# Shaping a helical minibinder against a Nereida protein

The target is a Nereida protein of the polyketide cyclase / dehydrase and lipid transport family, possibly a single domain of it. All structures and binding effects here are computed rather than measured, so they may be mistaken.

Target sequence: MLSTQEDISAPASFVFARLTDYDNLERLALRRGAKVTRSGQIGVGTTWSAEFRLRGKDRKLKGTLVEYVTDEKLGYEARIKGMEFSFSVELVALSRSRTRMVVSANAKAKTLTARVLLQSFKLARQRAQKRFANRVSDWAETIEDAYSGS

Starting binder: DDDDEDDELAIEGIIGGAFLPRASEILRKNPNISREDRRELLEAQKEYAEDFIRYLKRLLEKLEEQ

Computed backbone of the complex, before any changes:
């Protein structure tokens, strides 16, 4: 399990709106070379199918929005090759203009190969945690910049 | 970030370095695993071996930059 938090100088409603602007998020994925399609209305049960290239190979991802609490929480699940991932974002309003964003990621192995891979991941866990925290920090900064620039 | 690919490669290299010998041991010690599981493990081994070579090439490249 990876987990980190960032404090953002913006209201929870603004942060949540940025996190759920799926049209914009899908456009950003397209710019990075991913082919993304969405199914259903926005809400619990919305699914995404993404196709992208990673290290010279075509990869596929199917993700599902499984938790949606306005201004408070988002939960996603995804499956890739015998691995099930969960990803969650929780927002805690510290004040009218400050929000704590807590981001967590977890993986569950469903095949023998995935189990061996997850055991191998333990050797890289500290590096993965640092990278995860850095990506979340960058994400939080982008949201904060968007608020201060508006 | 220009270093995103390098950081990801480093993590994949470490994971692959652990995965390869463990997968080999499982294949050797468990001859009765299903043909499907055996195929999946071998395919994953091939993929991570390729990634591990890329990781080593990157490390050698960084050494040359010093």
């Amino acid at each position: 399990m990876l987990s980190t938090q960032e404090d953002i100088s913006a209201p929870a409603s603004f942060v949540f709106a940025r996190l759920t602007d799926y049209d914009n998020l899908e456009r950003l994925a397209l710019r990075r070379g991913a082919k993304v399609t969405r199914s259903g209305q926005i809400g619990v049960g919305t699914t995404w199918s993404a196709e992208f290239r990673l290290r010279g190979k075509d990869r596929k991802l199917k993700g599902t929005l499984v938790e949606y609490v306005t201004d408070e929480k988002l939960g996603y699940e995804a499956r890739i090759k015998g691995m099930e991932f969960s990803f969650s974002v929780e927002l805690v309003a510290l004040s009218r203009s400050r929000t704590r964003m807590v981001v967590s990621a977890n993986a569950k192995a469903k095949t023998l190969t995935a189990r061996v891979l997850l055991q191998s991941f333990k050797l890289a866990r500290q590096r993965a945690q640092k990278r995860f925290a850095n990506r979340v920090s960058d994400w939080a900064e982008t949201i904060e910049d968007a608020y201060s620039g508006s | 970030d220009d270093d995103d690919e390098d950081d990801e490669l480093a993590i994949e290299g470490i994971i692959g370095g652990a995965f390869l010998p463990r997968a080999s041991e499982i294949l050797r010690k468990n001859p009765n695993i299903s043909r499907e599981d055996r195929r999946e493990l071998l395919e994953a081994q091939k993929e991570y071996a390729e990634d591990f070579i890329r990781y080593l090439k990157r490390l050698l490249e960084k050494l040359e930059e010093q």

The 66-residue binder meets the target with two helices. On the first, Ile11, Ile14, Ile15, Ala18 and Phe19 lie along a helical stretch of the target from Thr113 to Arg131. On the second, Tyr48 touches target Leu117, while Glu47, Glu50 and Asp51 form salt bridges with a basic patch that includes target Arg55, Lys57 and Arg59.

Each step makes substitutions in the best binder so far, called the reference.

## Step 1: D7E and E8D

D7E with E8D is predicted to improve binding. Binder Asp7 has no stable partner, but the longer Glu7 forms a salt bridge with target Arg127. Next door, Glu8 rests against target Arg131, whereas Asp8 pairs its charge with target Arg131 and Arg135. Net charge is unchanged, so the benefit probably comes from where the acids sit. Both substitutions enter the reference.

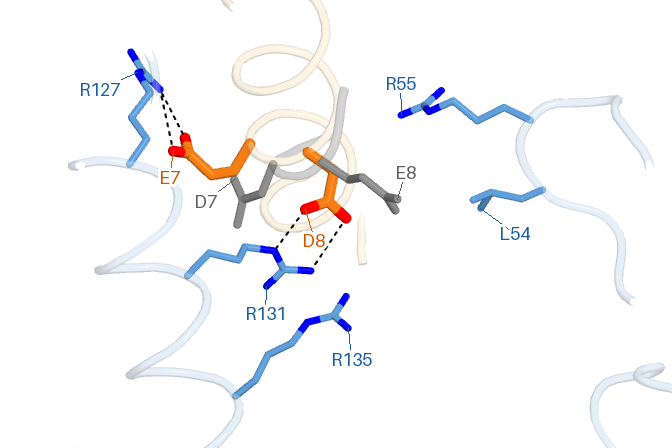
D7E and E8D, with old side chains in gray, new ones in orange, and target residues including Arg127, Arg131 and Arg135 in blue. The close-ups each come from a single predicted structure, whose polar contacts are dashed; only those that persist from model to model count as bonds in the text.

## Step 2: E12F and F19I

With E12F and F19I, predicted affinity is lower. Binder Phe12 still touches target Arg55 but cannot keep glutamate's salt bridge. Binder Ile19 holds on to target Val116 and Leu117, yet loses Thr113 and the backbone hydrogen bond to Ser120. Isoleucine may be too small for this surface, though either substitution could be responsible. Neither is kept.

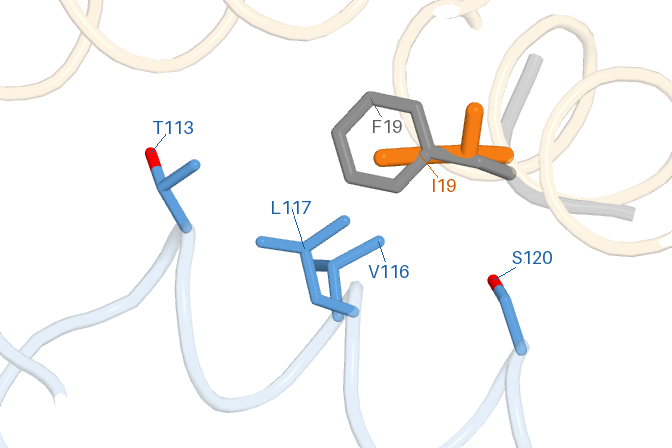
F19I beside target Thr113, Val116, Leu117 and Ser120.

## Step 3: D8E and R22M

The pair D8E and R22M is predicted to diminish binding. Binder Glu8 pairs with target Arg131 but not Arg135, and binder Asp4 loses its hold on target Arg131. Binder Met22 trades arginine's contact with target Val116 for Ser120. Weaker charge pairing is one plausible cause, and the reference stands.

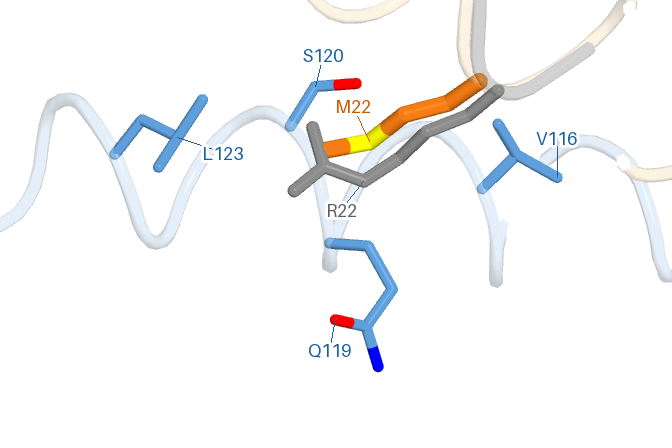
R22M near target Val116, Gln119, Ser120 and Leu123.

## Step 4: D2E and E12P

Combining D2E and E12P is predicted to be advantageous. Binder position 2 stays clear of the target. Pro12 gives up the salt bridge to target Arg55 while still touching it, and binder Arg54 gains a hydrogen bond to that residue's backbone. Proline usually strains a helix, and other salt bridges also disappear, so the contacts explain the gain only partly. Both substitutions carry forward.

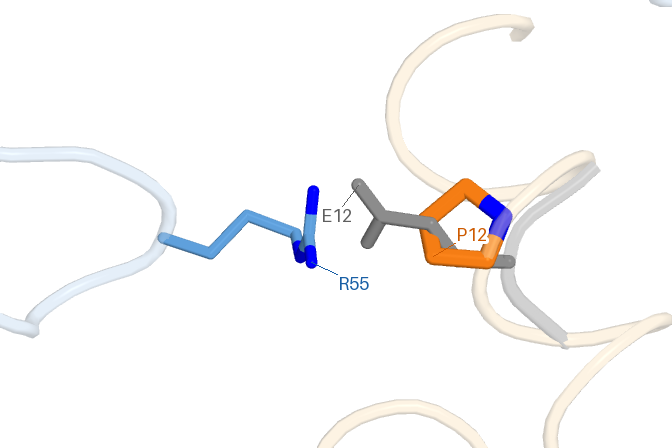
E12P next to target Arg55.

## Step 5: D4E, I15T and Q45M

Together, D4E, I15T and Q45M are predicted to boost binding. Where binder Ile15 touches target Phe121 and Ala124, the smaller Thr15 meets Ser120 and Phe121, a partly polar spot that may suit threonine. Binder Ala10 also settles against target Arg127. Glu4 keeps the salt bridge to target Arg131, despite nearing the target's acidic Asp138, and binder Met45 lies outside the interface. The credit cannot be divided, and all three join the reference.

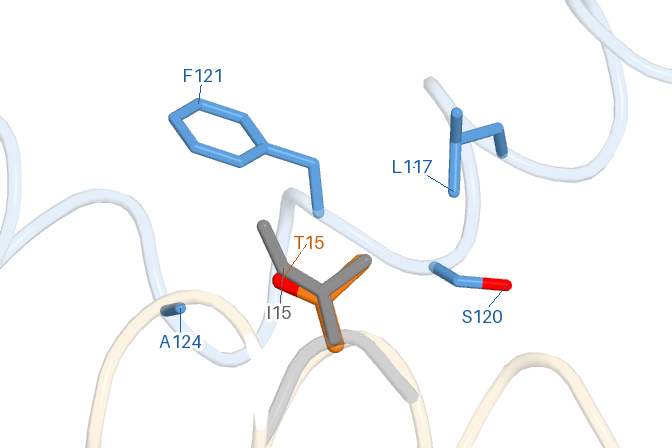
I15T among target Leu117, Ser120, Phe121 and Ala124.

## Step 6: T15Y and E47Y

T15Y plus E47Y is predicted to impair binding severely. In the reference, Thr15 sits against target Ser120 and Phe121, and Glu47 pairs with target Arg59. The variant cannot be placed reliably, so crowding at position 15 and lost charge at 47 are only guesses. The pair is dropped.

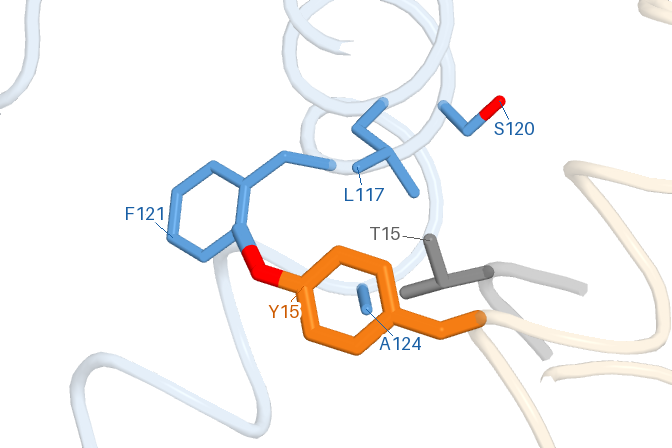
T15Y with target Leu117, Ser120, Phe121 and Ala124.

## Step 7: D8Q and F19L

After D8Q and F19L, predicted affinity is lower. The binder's neutral Gln8 touches target Arg131 without aspartate's salt bridge. Leu19 retains target Leu117 and the backbone hydrogen bond to Ser120, but no longer reaches Thr113 or Val116. Either loss could matter, and the reference is unchanged.

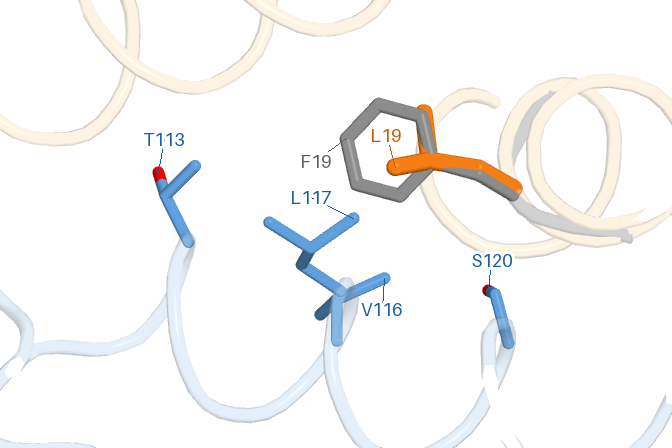
F19L facing target Thr113, Val116, Leu117 and Ser120.

## Step 8: D1S and K46I

D1S and K46I are jointly predicted to be helpful. Neither binder position, one at the chain's start and one in the second helix, engages the target before or after. The contacts leave this gain unexplained, and both substitutions are kept.

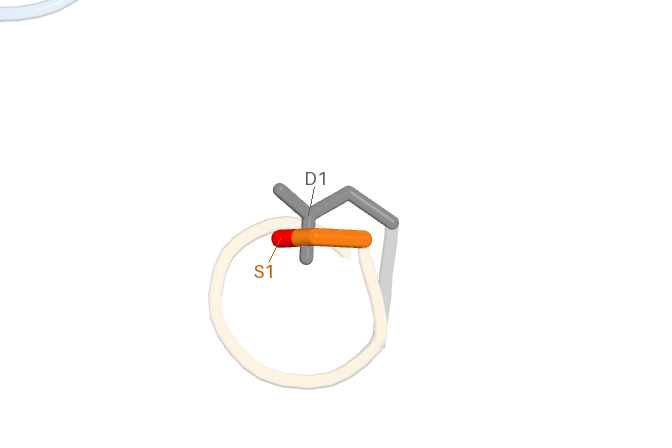
D1S, with no target residue close enough to draw.

## Step 9: N32D and L60I

The combination of N32D and L60I is predicted to be harmless, with about the same affinity. Binder position 32 lies in the connecting loop and 60 late in the second helix. Old and new side chains alike lack lasting target contacts, which fits the outcome. The reference stays as it is.

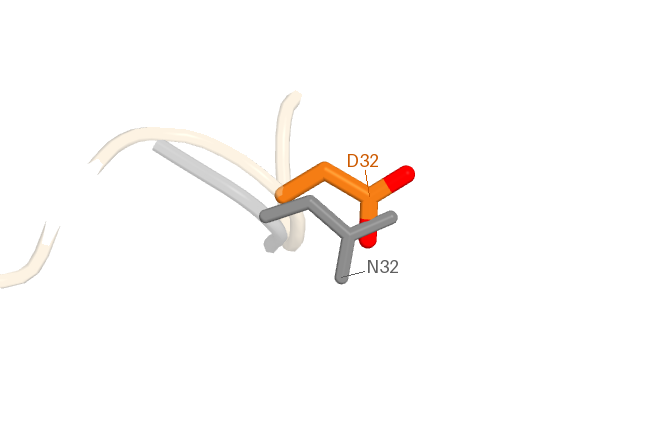
N32D, with no target residue within drawing range.

## Step 10: T15Y and Y48N

T15Y alongside Y48N is predicted to be very damaging. Binder Tyr15 keeps threonine's partners and adds target Leu117, including a hydrogen bond to its backbone. However, binder Asn48 only grazes that leucine, which Tyr48 had leaned on, and the binder's Glu4, Phe19 and Arg22 all lose interactions. A bulky residue at 15 may win local contacts at the expense of the wider fit, though the missing ring at 48 could matter as much. Neither is retained.

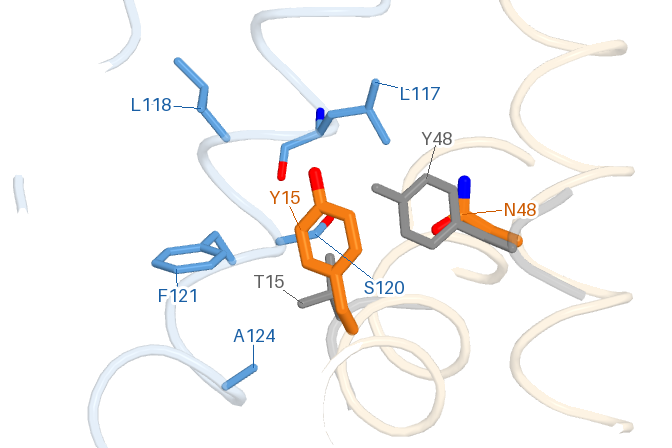
T15Y and Y48N around target Leu117, Leu118, Ser120 and Phe121.

## Step 11: R22I, E40P and Y48H

With R22I, E40P and Y48H, predicted affinity is far lower. Binder Ile22 still touches target Val116 but cannot make arginine's hydrogen bond to Ser120. Pro40 loses glutamate's hydrogen bond to target Thr111 and hardly reaches Thr113, while binder His48 just brushes target Leu117. Polar and nonpolar contacts weaken together, so no single cause stands out. The set is discarded.

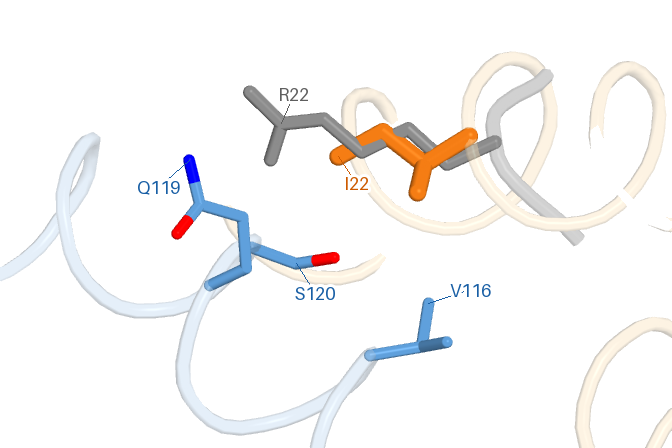
R22I beside target Val116, Gln119 and Ser120.

## Step 12: A10E, I11G and A18H

A10E, I11G and A18H are predicted to diminish binding sharply. Binder Ile11 nestles against target Arg127, Ala128 and Arg131, and glycine, which also tends to loosen helices, loses all of that. Glu10 leaves target Arg127, where alanine had rested, and only skims Arg131. Binder His18 keeps target Ser120 and Leu123. The whole binder shifts, plausibly for want of the isoleucine, and the reference holds.

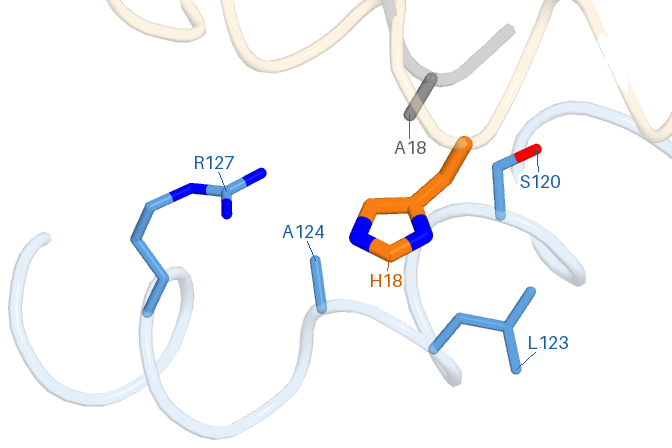
A18H near target Ser120, Leu123, Ala124 and Arg127, with the old binder laid onto the new pose.

## Step 13: A18S, R22M and R54D

The trio A18S, R22M and R54D is predicted to be very harmful. No dependable binding arrangement emerges, so only the old contacts offer clues. Binder Ala18 rests on target Ser120 and Leu123, while binder Arg22 and Arg54 hydrogen-bond to target Ser120 and the Arg55 backbone, respectively. Methionine and aspartate side chains cannot donate such bonds, which may contribute. Nothing carries forward.

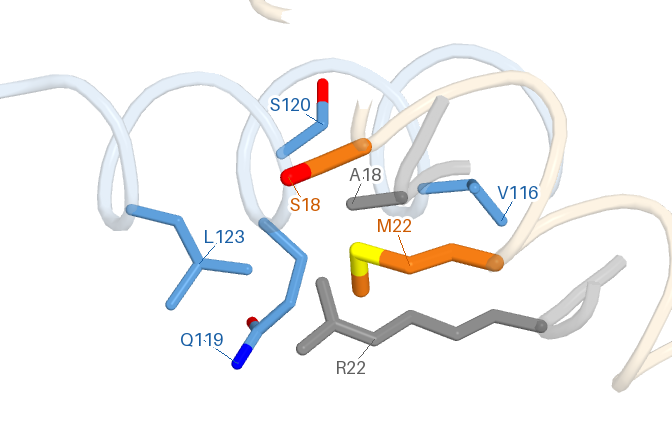
R22M and A18S with target Val116, Gln119, Ser120 and Leu123.

## Step 14: E7Y, I14W and R22T

Introducing E7Y, I14W and R22T is predicted to impair binding greatly. Tyr7 forfeits the salt bridge to target Arg127, and Thr22 the hydrogen bond to target Ser120. Binder Ile14 fits against target Leu123, Ala124 and Arg127, but Trp14 ends up at Leu117 and Ser120 as the binder moves. Tryptophan may be too large for the original site. The reference remains.

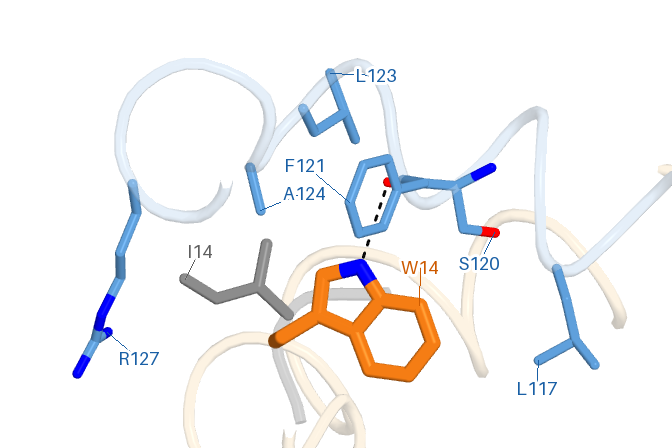
I14W among target Leu117, Ser120, Leu123, Ala124 and Arg127.

## Step 15: F19Y and R54V

For F19Y with R54V, predicted affinity is much lower. Binder Tyr19 adds only a hydroxyl, yet loses target Thr113, and the binder's Arg22 and Glu40 lose their hydrogen bonds. Binder Val54 gives up arginine's contact with target Arg55. Either a tight fit at 19 or a need for reach at 54 could account for this, and both substitutions are left behind.

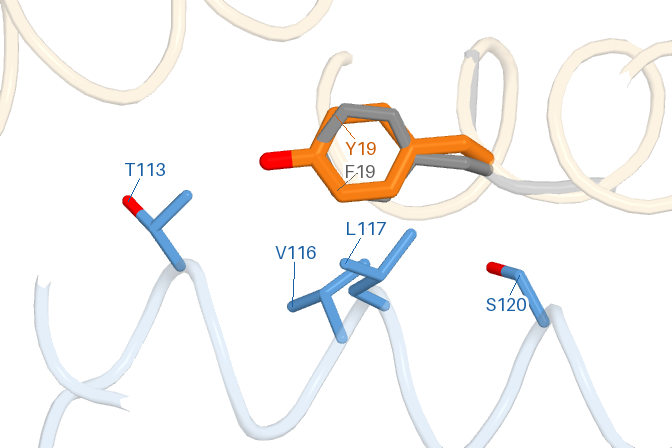
F19Y against target Thr113, Val116, Leu117 and Ser120.

## Step 16: I14W and R54D

Pairing I14W with R54D is predicted to be highly damaging. An acid at binder position 54 might seem a natural partner for target Arg55, but Asp54 makes no lasting contact, and the backbone hydrogen bond goes. Trp14 exchanges target Leu123 for Phe121, the binder shifts, and its Glu7 and Asp8 lose salt bridges. Bulk at 14 is again a suspect, though never tested alone. The reference is retained.

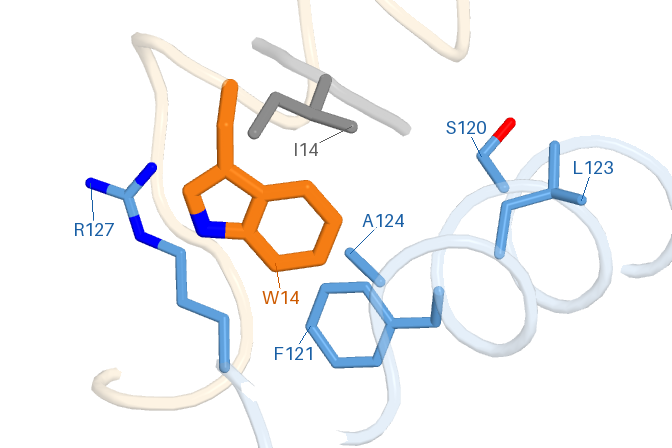
I14W with target Phe121, Leu123, Ala124 and Arg127.

## Step 17: L41F and E47V

L41F and E47V are predicted to diminish binding drastically. In the reference, Leu41 touches target Thr113 and shares a backbone hydrogen bond with it, while binder Glu47 pairs with target Arg59. Added bulk or lost charge could be at fault, but the variant's placement is too uncertain to tell. Neither is adopted.

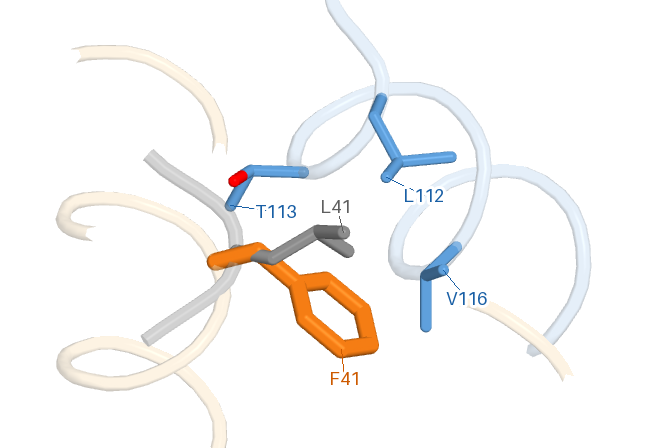
L41F near target Leu112, Thr113 and Val116.

## The final design

The best design is the reference from step 8, carrying D1S, D2E, D4E, D7E, E8D, E12P, I15T, Q45M and K46I. Its predicted binding is far better than the starting binder's, and its interface is modelled with confidence.

Final binder: SEDEEDEDLAIPGITGGAFLPRASEILRKNPNISREDRRELLEAMIEYAEDFIRYLKRLLEKLEEQ

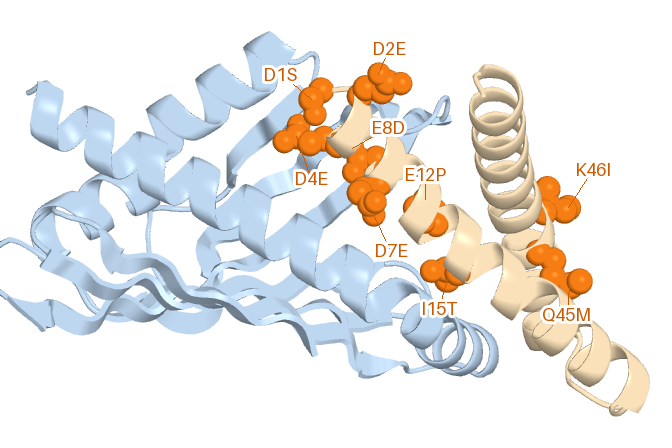
The final complex, with the target in pale blue, the binder in pale orange, and side chains that differ from the start as orange spheres.

## What this target wants from a binder

The predictions favor acids early in the binder's first helix, with Glu4, Glu7 and Asp8 facing the target's Arg127, Arg131 and Arg135 cluster. Further along, they favor a close fit to the target helix: branched hydrophobic residues at binder positions 11 and 14, small ones at 10, 15 and 18, and phenylalanine at 19, the only residue tried there that spans target Thr113, Val116 and Leu117.

Around this core, the favored binders keep Arg22 and Glu40 for hydrogen bonds, and Leu41 and Tyr48 for packing. Their acids at 47, 50 and 51 meet target Arg59, Lys57 and Arg55, and their Arg54 reaches the backbone of target Arg55 despite the like charge.

Because substitutions always come in groups, individual lessons remain inferences. Still, the predictions argue against large aromatics at binder positions 14 and 15, glycine at 11, smaller residues at 48, removing the acid at 47, and replacing Phe19, Arg22 or Arg54.